# Minibinder mutations against the RimO TRAM domain

The target is the TRAM domain of ribosomal protein uS12 methylthiotransferase RimO from Saccharophagus degradans.

Target sequence: KQKVGYEMDVIIDSIDGDIATGRTYADAPEIDGVVTFSGAAGMKVGEFSAVEITGSDDYDLTGIAVE

Starting minibinder sequence: SSVSMNQAMNVIKELSSDGKTMGEIFNKFFSGNEEVLNRVLSSPKKMRLATTMITFMYKKKLEKEGKSKKEIEKRAKQFEKDAEKVFAKLKSLQ

Predicted structure:
Amino acid sequence: KQKVGYEMDVIIDSIDGDIATGRTYADAPEIDGVVTFSGAAGMKVGEFSAVEITGSDDYDLTGIAVE
Amino acid sequence: SSVSMNQAMNVIKELSSDGKTMGEIFNKFFSGNEEVLNRVLSSPKKMRLATTMITFMYKKKLEKEGKSKKEIEKRAKQFEKDAEKVFAKLKSLQ
């Protein structure tokens, strides 16, 4: 909830078309769970991507790629 | 001006063939955050990415309900068209 509306760097764990999942490296305390976001076409596993966090549910985050 | 979540829900109800489901997904995707909603509406790219994400969420819901792949693709195509109309309408209210 603290992260909704913020951009976060996400390291990509998997990609399927334009949807990716990954984990965030945050300056804010305690980031748990997986970020799922759109806009991942052309990205690669192991890359970092800037993601705007649009929603949060328990430990799962949703977002859209900034780039 | 700023579009409220209530306005968004009303537009969804009006324009979506499965407005209840789309409303639930919209609420989950934005977590009720009107600032994020309006930031998305201000960017054609962000609207496209949001549409992609909520369509993905819809497909996952249908998979969980046991729908066939053929049915999922058919319903997802309609959901995506409806979402595009919804975002376009919400943008016009901004």
């Amino acid at each position: 909830k603290q992260k909704v509306g913020y951009e976060m760097d996400v390291i990509i764990d998997s990609i399927d078309g334009d949807i990716a999942t990954g984990r965030t490296y945050a300056d804010a305390p305690e980031i748990d769970g997986v970020v799922t976001f759109s806009g991942a076409a052309g990205m690669k596993v192991g890359e970092f991507s800037a993601v705007e966090i649009t929603g949060s549910d328990d430990y799962d985050l949703t977002g859209i790629a900034v780039e | 001006s700023s579009v409220s979540m209530n306005q968004a829900m009303n537009v969804i109800k009006e324009l979506s063939s499965d407005g209840k489901t789309m409303g639930e997904i919209f609420n989950k995707f934005f977590s009720g955050n009107e600032e994020v909603l309006n930031r998305v509406l201000s960017s054609p790219k962000k609207m496209r990415l949001a549409t992609t994400m909520i369509t993905f969420m819809y497909k996952k819901k249908l998979e969980k309900e046991g729908k066939s792949k053929k049915e999922i693709e058919k319903r997802a195509k309609q959901f995506e068209k409806d979402a595009e109309k919804v975002f376009a309408k919400l943008k016009s209210l901004q």

All structures and outcomes here are computed, and none has been confirmed by experiment.

## K28H and F29W

The K28H/F29W variant was predicted to bind the target less tightly than the running best, at this point the starting design. In the binder's second helix, it exchanged a flexible positive side chain for a mostly neutral ring and enlarged the neighboring aromatic residue. Neither design could be placed reliably on the target, so no contacts explained the drop. Both mutations were discarded.

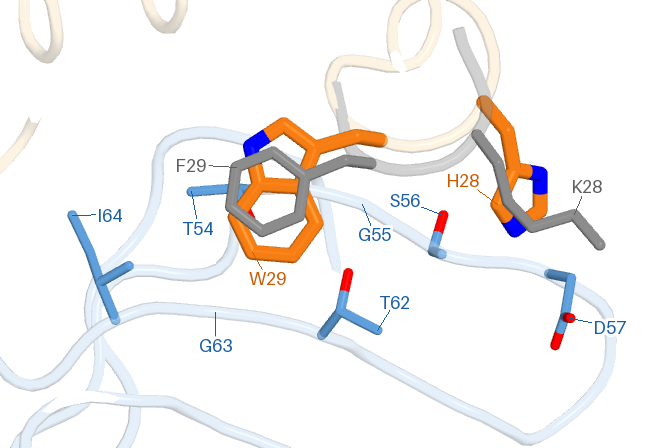
K28H and F29W near target T54 to D57 and T62 to I64, with old side chains in gray, new ones in orange and target residues in blue. The close-ups each come from a single predicted structure, whose polar contacts are dashed; only those that persist from model to model count as bonds in the text.

## F29W and F56V

Predicted affinity for the F29W/F56V variant went down. The larger ring at binder position 29 came this time with the loss of a ring in the fourth helix, where valine offers less nonpolar surface and suits a helix less well. The binding mode remained uncertain, and either mutation could have been responsible. Neither was kept.

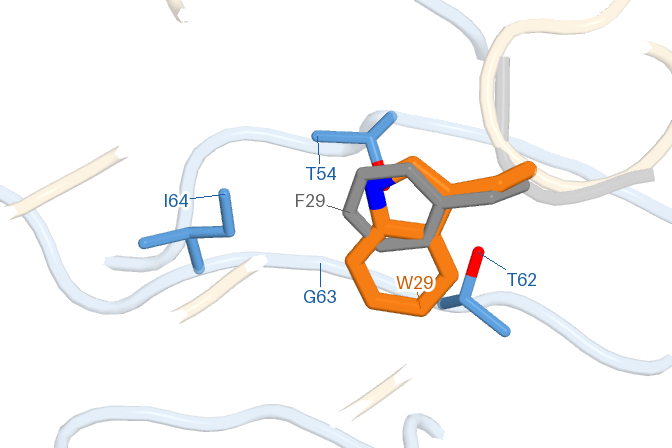
F29W with target T54, T62, G63 and I64.

## R75M

As far as predicted binding went, R75M was neutral. It removed a positive charge from the binder's fifth helix while keeping a long, helix-friendly side chain. The complex was no better defined than before, which suggested that this charge mattered little to the starting design. The running best kept R75.

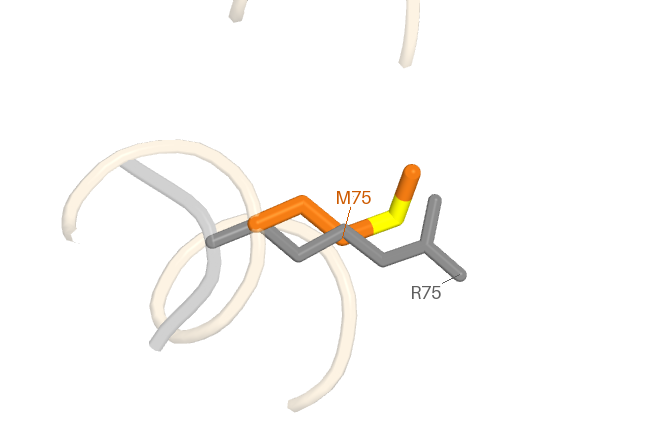
R75M, with no target residue close enough to be drawn.

## R48S

R48S yielded a binder that was expected to grip the target about as firmly as the running best. In the binder's fourth helix, a long positive side chain gave way to a small polar one, which made no lasting contact with the target. That so large a chemical change had little effect suggested a position outside the interface. The mutation was not adopted.

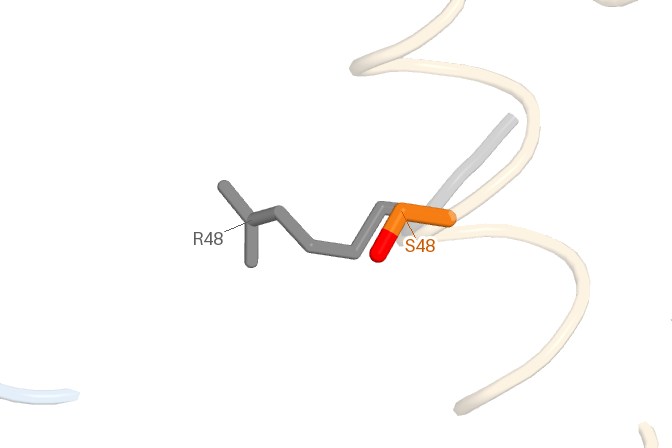
R48S, with no target residue near enough to appear.

## S31T and L49N

The predicted affinity class for S31T/L49N was compromised. S31T added a methyl group in a binder loop, and L49N replaced a hydrophobic residue of the fourth helix with a polar amide. Asparagine is harder to bury than leucine and less favorable in a helix, which made it a plausible cause. With no dependable model of the complex and no separate test, that remained a guess, and both were dropped.

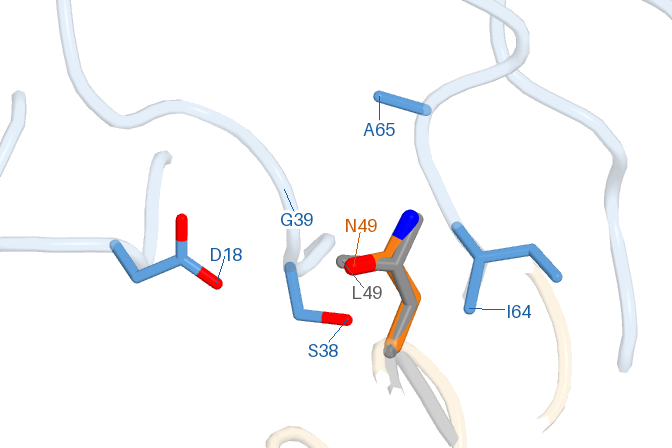
L49N with target D18, S38, G39, I64 and A65.

## M53E

For this binder, M53E hindered predicted binding. It put a negative charge in place of a flexible nonpolar side chain in the binder's fourth helix. The position of the binder on the target was unresolved with either residue. One possible reason was that this site needed to be buried, which is costly for a carboxylate without a partner. M53 stayed.

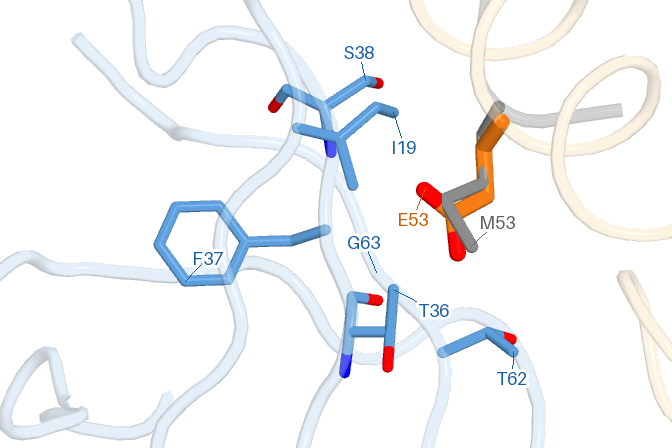
M53E with target I19, T36, F37, S38, T62 and G63.

## A50P

The A50P variant was expected to bind less tightly than the running best. Binder position 50 lay within the fourth helix, where alanine fits well and proline cannot donate the usual backbone hydrogen bond. A kinked or weakened helix was the likely explanation, although the predictions gave no trustworthy contacts to check it against. The proline was rejected.

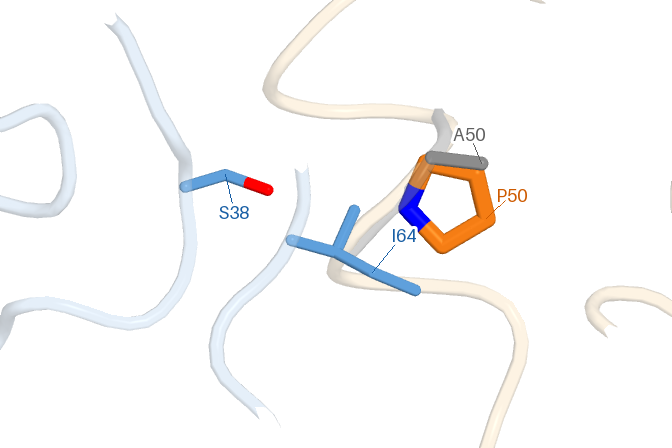
A50P with target S38 and I64.

## R39I and L49M

Predicted affinity for the R39I/L49M variant fell. R39I replaced a positive residue in the binder's third helix with a branched hydrophobic one, while L49M kept the fourth-helix site nonpolar but changed its shape. Losing an arginine could be costly against a target rich in acidic residues. The docking was again too uncertain to show this or to separate the mutations, and neither was retained.

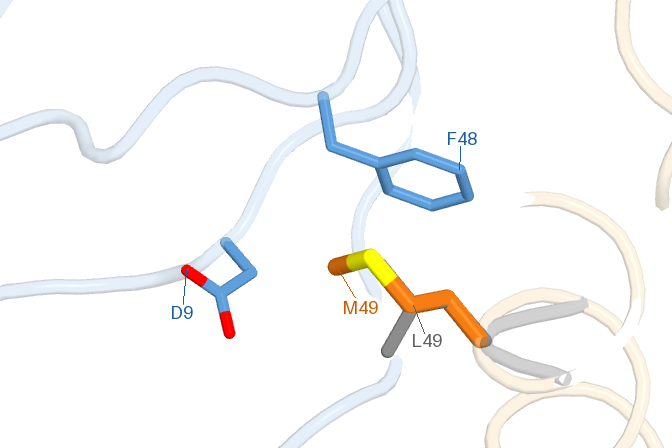
L49M with target D9 and F48, shown with the old binder laid onto the new pose.

## K28L and F56L

As far as computed binding went, K28L/F56L was detrimental. The binder lost a positive charge in its second helix and an aromatic ring in its fourth. Leucine is comfortable in helices, but it can neither form a salt bridge nor offer a flat ring face. No settled binding mode showed which loss mattered, and the starting design remained the running best.

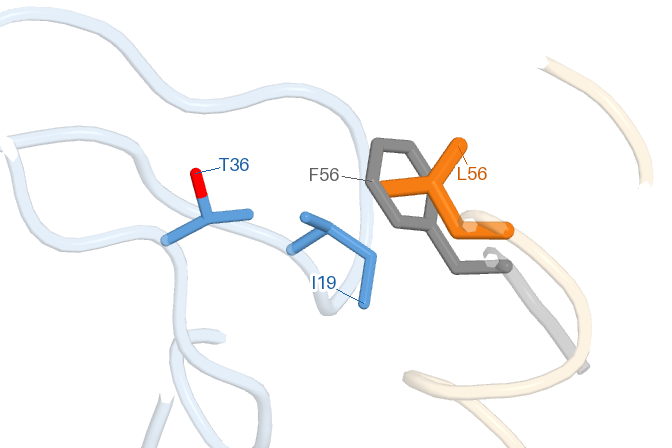
F56L with target I19 and T36.

## F29E and K69E

F29E/K69E yielded a binder predicted to grip the target more firmly than the running best, and its interface was well defined. Binder E29, in the second helix, hydrogen-bonded to target T54 and T62 and rested against T54. Its backbone also formed a hydrogen bond with the backbone of target G55.

Threonine hydroxyls are good partners for a carboxylate, so E29 plausibly helped anchor the binder on these strands. E69, in the fifth helix, had no persistent contact with the target, but an indirect contribution could not be excluded. Both mutations were carried forward.

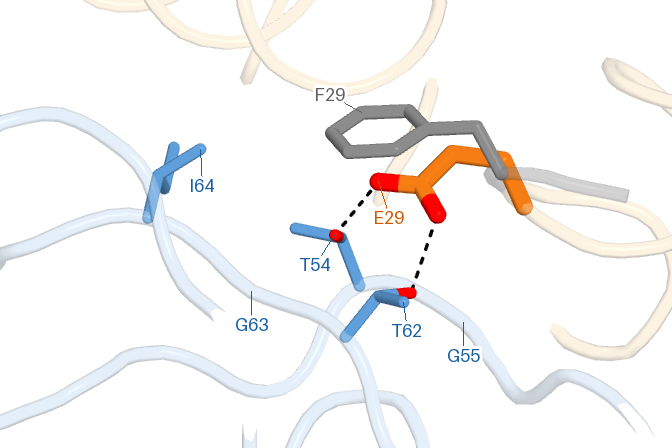
F29E with target T54, G55, T62, G63 and I64.

## L41I

The predicted affinity class for L41I was improved. Neither leucine nor isoleucine at this position in the binder's third helix engaged the target consistently, so contacts did not explain the gain. The two residues are equal in size but branch differently, and the change may have adjusted how the binder's helices fitted together. L41I joined the running best.

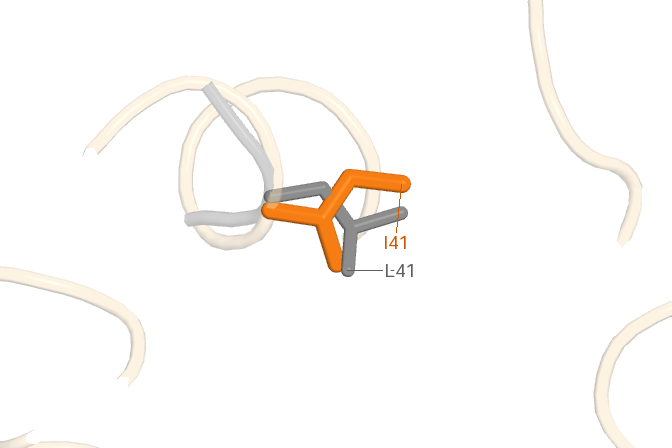
L41I, with no target residue within drawing range.

## K77E and E84K

For this binder, K77E/E84K helped predicted binding. These opposite charge reversals in the fifth helix left the net charge unchanged, and neither position held on to the target before or after.

The interface shifted elsewhere. Binder M57 came to lie against target D57, and binder K64 gained a salt bridge to target D58. Binder K28 lost its close packing with D57, while E29 lost its packing with target T54 and its backbone bond to G55. Moving the charges may have shifted the helices slightly, but the credit could not be divided. Both mutations were kept.

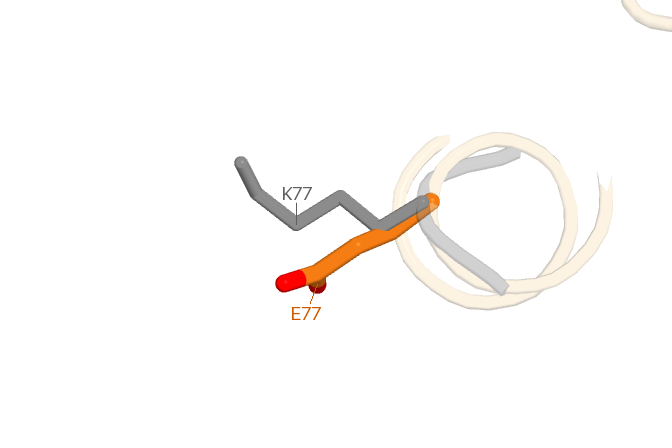
K77E, with no target residue close enough to be shown.

## E29F and P44E

The E29F/P44E variant was predicted to bind far less tightly than the running best. The restored binder F29 gave up the glutamate's hydrogen bonds to target T54 and T62 and leaned on both threonines instead, with backbone hydrogen bonds to T54 and G55. Position 44, in the binder's fourth helix, stayed clear of the target.

Binder S31 gained a hydrogen bond to the backbone of target S56. Binder K28 lost its backbone bond to S56, N33 lost its bond to the backbone of target V4, and M57 left target D57. This mixed exchange did not clearly account for so large a drop. Neither mutation was kept.

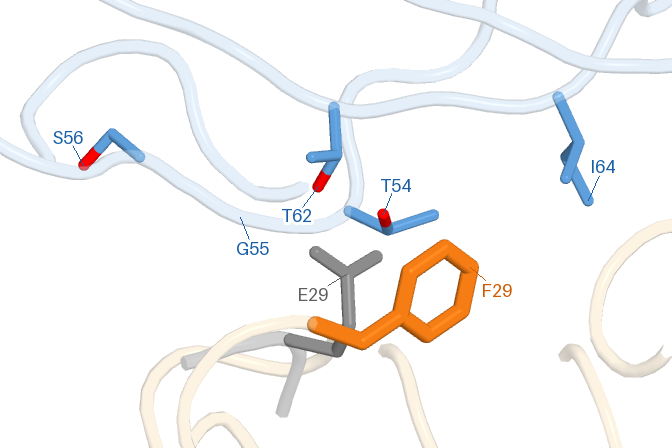
E29F with target T54, G55, S56, T62 and I64.

## E29F and R48S

Predicted affinity for the E29F/R48S variant dropped sharply. Binder E29 had been hydrogen-bonded to target T54 and T62, and the variant no longer had a reliable placement at all. Binder R48 had made no regular target contact, and R48S had been neutral in the starting design. That cast suspicion on E29F, although the serine could have acted differently in this background. Both were discarded.

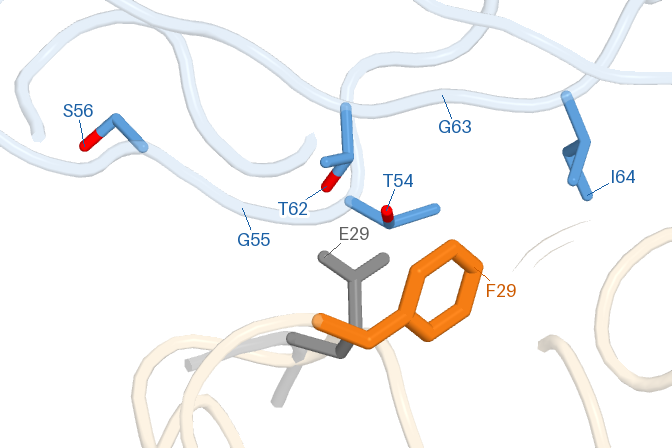
E29F with target T54 to S56 and T62 to I64.

## S16A and E29F

As far as predicted binding went, S16A/E29F was strongly detrimental. S16A removed a hydroxyl from a binder loop that had no stable hold on the target, and E29F again removed the carboxylate that bonded to target T54 and T62. The binding mode became uncertain once more. Loss of those bonds or a change in the loop could have contributed, and the running best was left unchanged.

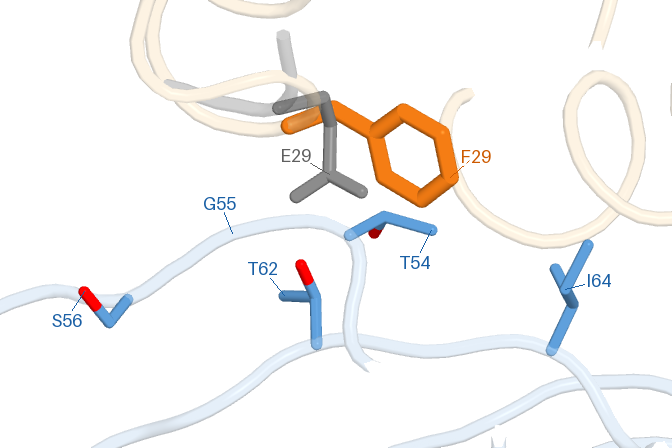
E29F beside target T54, G55, S56, T62 and I64.

## E29F and E35R

E29F/E35R yielded a binder expected to grip the target more firmly than the running best. The ring of binder F29 lay against target T54 and T62, whose methyl groups offer nonpolar surface, and it had backbone hydrogen bonds to both threonines and to G55. Binder L49 gained contact with target S38, and binder S31 bonded to the backbone of target S56. The backbone bond between binder K28 and S56 was lost, as were the bond from binder N33 to the backbone of target V4 and the contact of binder M57 with target D57.

These changes closely resembled those of E29F/P44E, so contacts alone did not explain the opposite result. Position 35, in the binder's third helix, made no sustained target contact with either residue. Its switch to positive charge may have suited the acidic target at a distance, but neither mutation was tested alone. Both were carried forward.

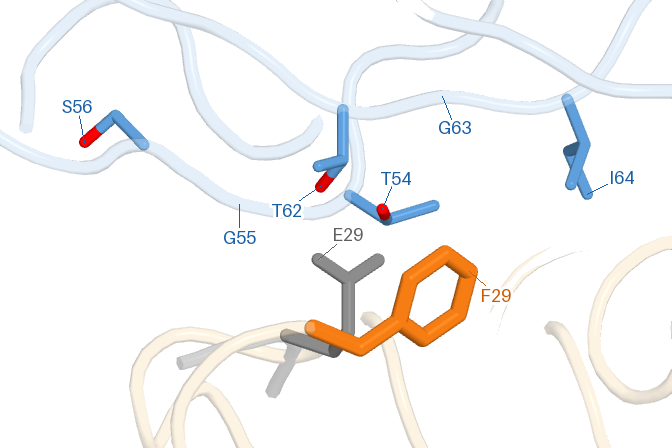
E29F alongside target T54, G55, S56, T62, G63 and I64.

## N33F and F56Y

The predicted affinity class for N33F/F56Y was severely compromised. Binder loop residue 33 still touched target V4, and binder residue 56 still sat against target I19 and T36, but the salt bridge from binder K28 to target D57 disappeared. The tyrosine hydroxyl may have been unwelcome beside I19, or the bulky F33 may have disturbed the loop that follows K28. The causes could not be separated, and both mutations were rejected.

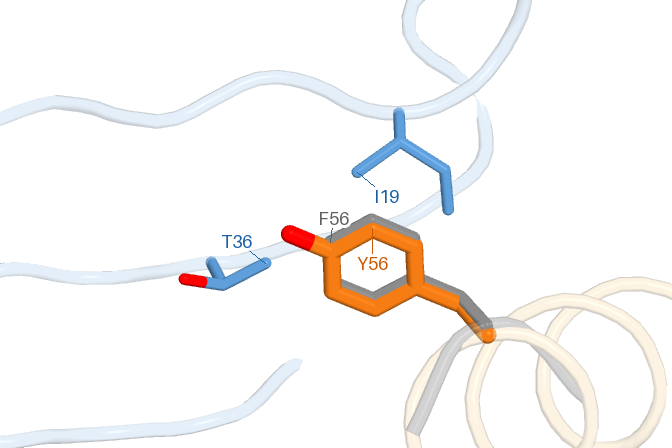
F56Y with target I19 and T36.

## F29W

For this binder, F29W greatly hindered predicted binding. Binder F29 had combined close packing against target T54 and T62 with backbone hydrogen bonds to these residues and G55. With tryptophan, the binder could no longer be positioned with confidence. The larger ring probably did not fit while the backbone stayed so close to the strand, which was consistent with both earlier F29W variants. F29 was retained.

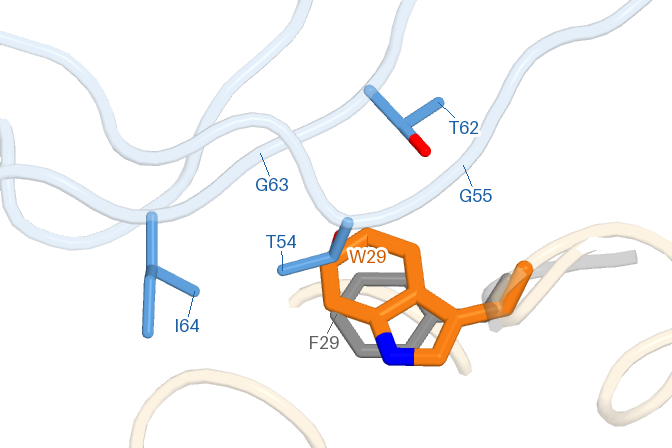
F29W with target T54, G55, T62, G63 and I64.

## The best design and what the target favors

The best design was the E29F/E35R variant, which had a confidently modelled interface and was predicted to bind far better than the start. It carried E35R, L41I, K69E, K77E and E84K, with position 29 back at its original phenylalanine. None of these mutated residues made steady contact with the target, so their effects were presumably indirect.

Final sequence: SSVSMNQAMNVIKELSSDGKTMGEIFNKFFSGNERVLNRVISSPKKMRLATTMITFMYKKKLEKEGKSEKEIEKRAEQFEKDAKKVFAKLKSLQ

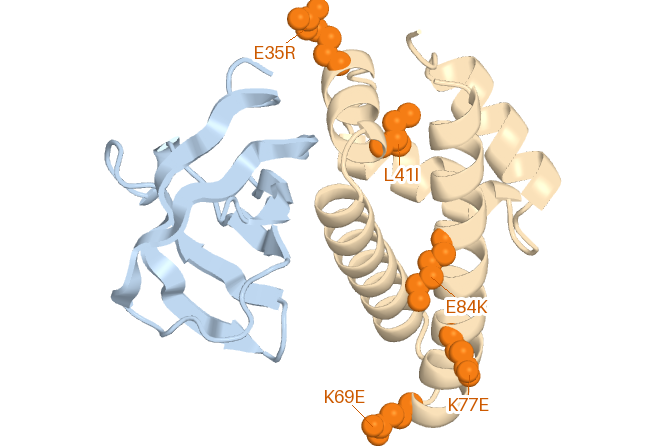
The final complex, with the target in pale blue, the binder in pale orange and side chains that differ from the start as orange spheres.

The predictions favored a largely nonpolar surface laid across the target's strands. Binder F29 covered target T54 and T62 and bonded to the backbone of G55, with binder V36 also against T54. Glutamate served at position 29 too, and the better of the two depended on the accompanying mutations. From the fourth helix, L49 met target S38, G39 and I64, T52 met S38, M53 met T36, F37 and T62, and F56 met I19 and T36.

Around this patch, the predictions favored positive and small polar side chains. Binder K28 paired with target D57, and binder R39 and K46 with target E52. In the binder's loop, S31 bonded to the backbone of target S56 and N33 touched target V4.

The clearest things to avoid, each predicted to be worse on its own, were tryptophan at binder position 29, a negative charge at 53 and proline at 50. Replacements of K28, S31, N33, R39, L49 and F56 also fared worse, but only in pairs, so the case for keeping each was less certain.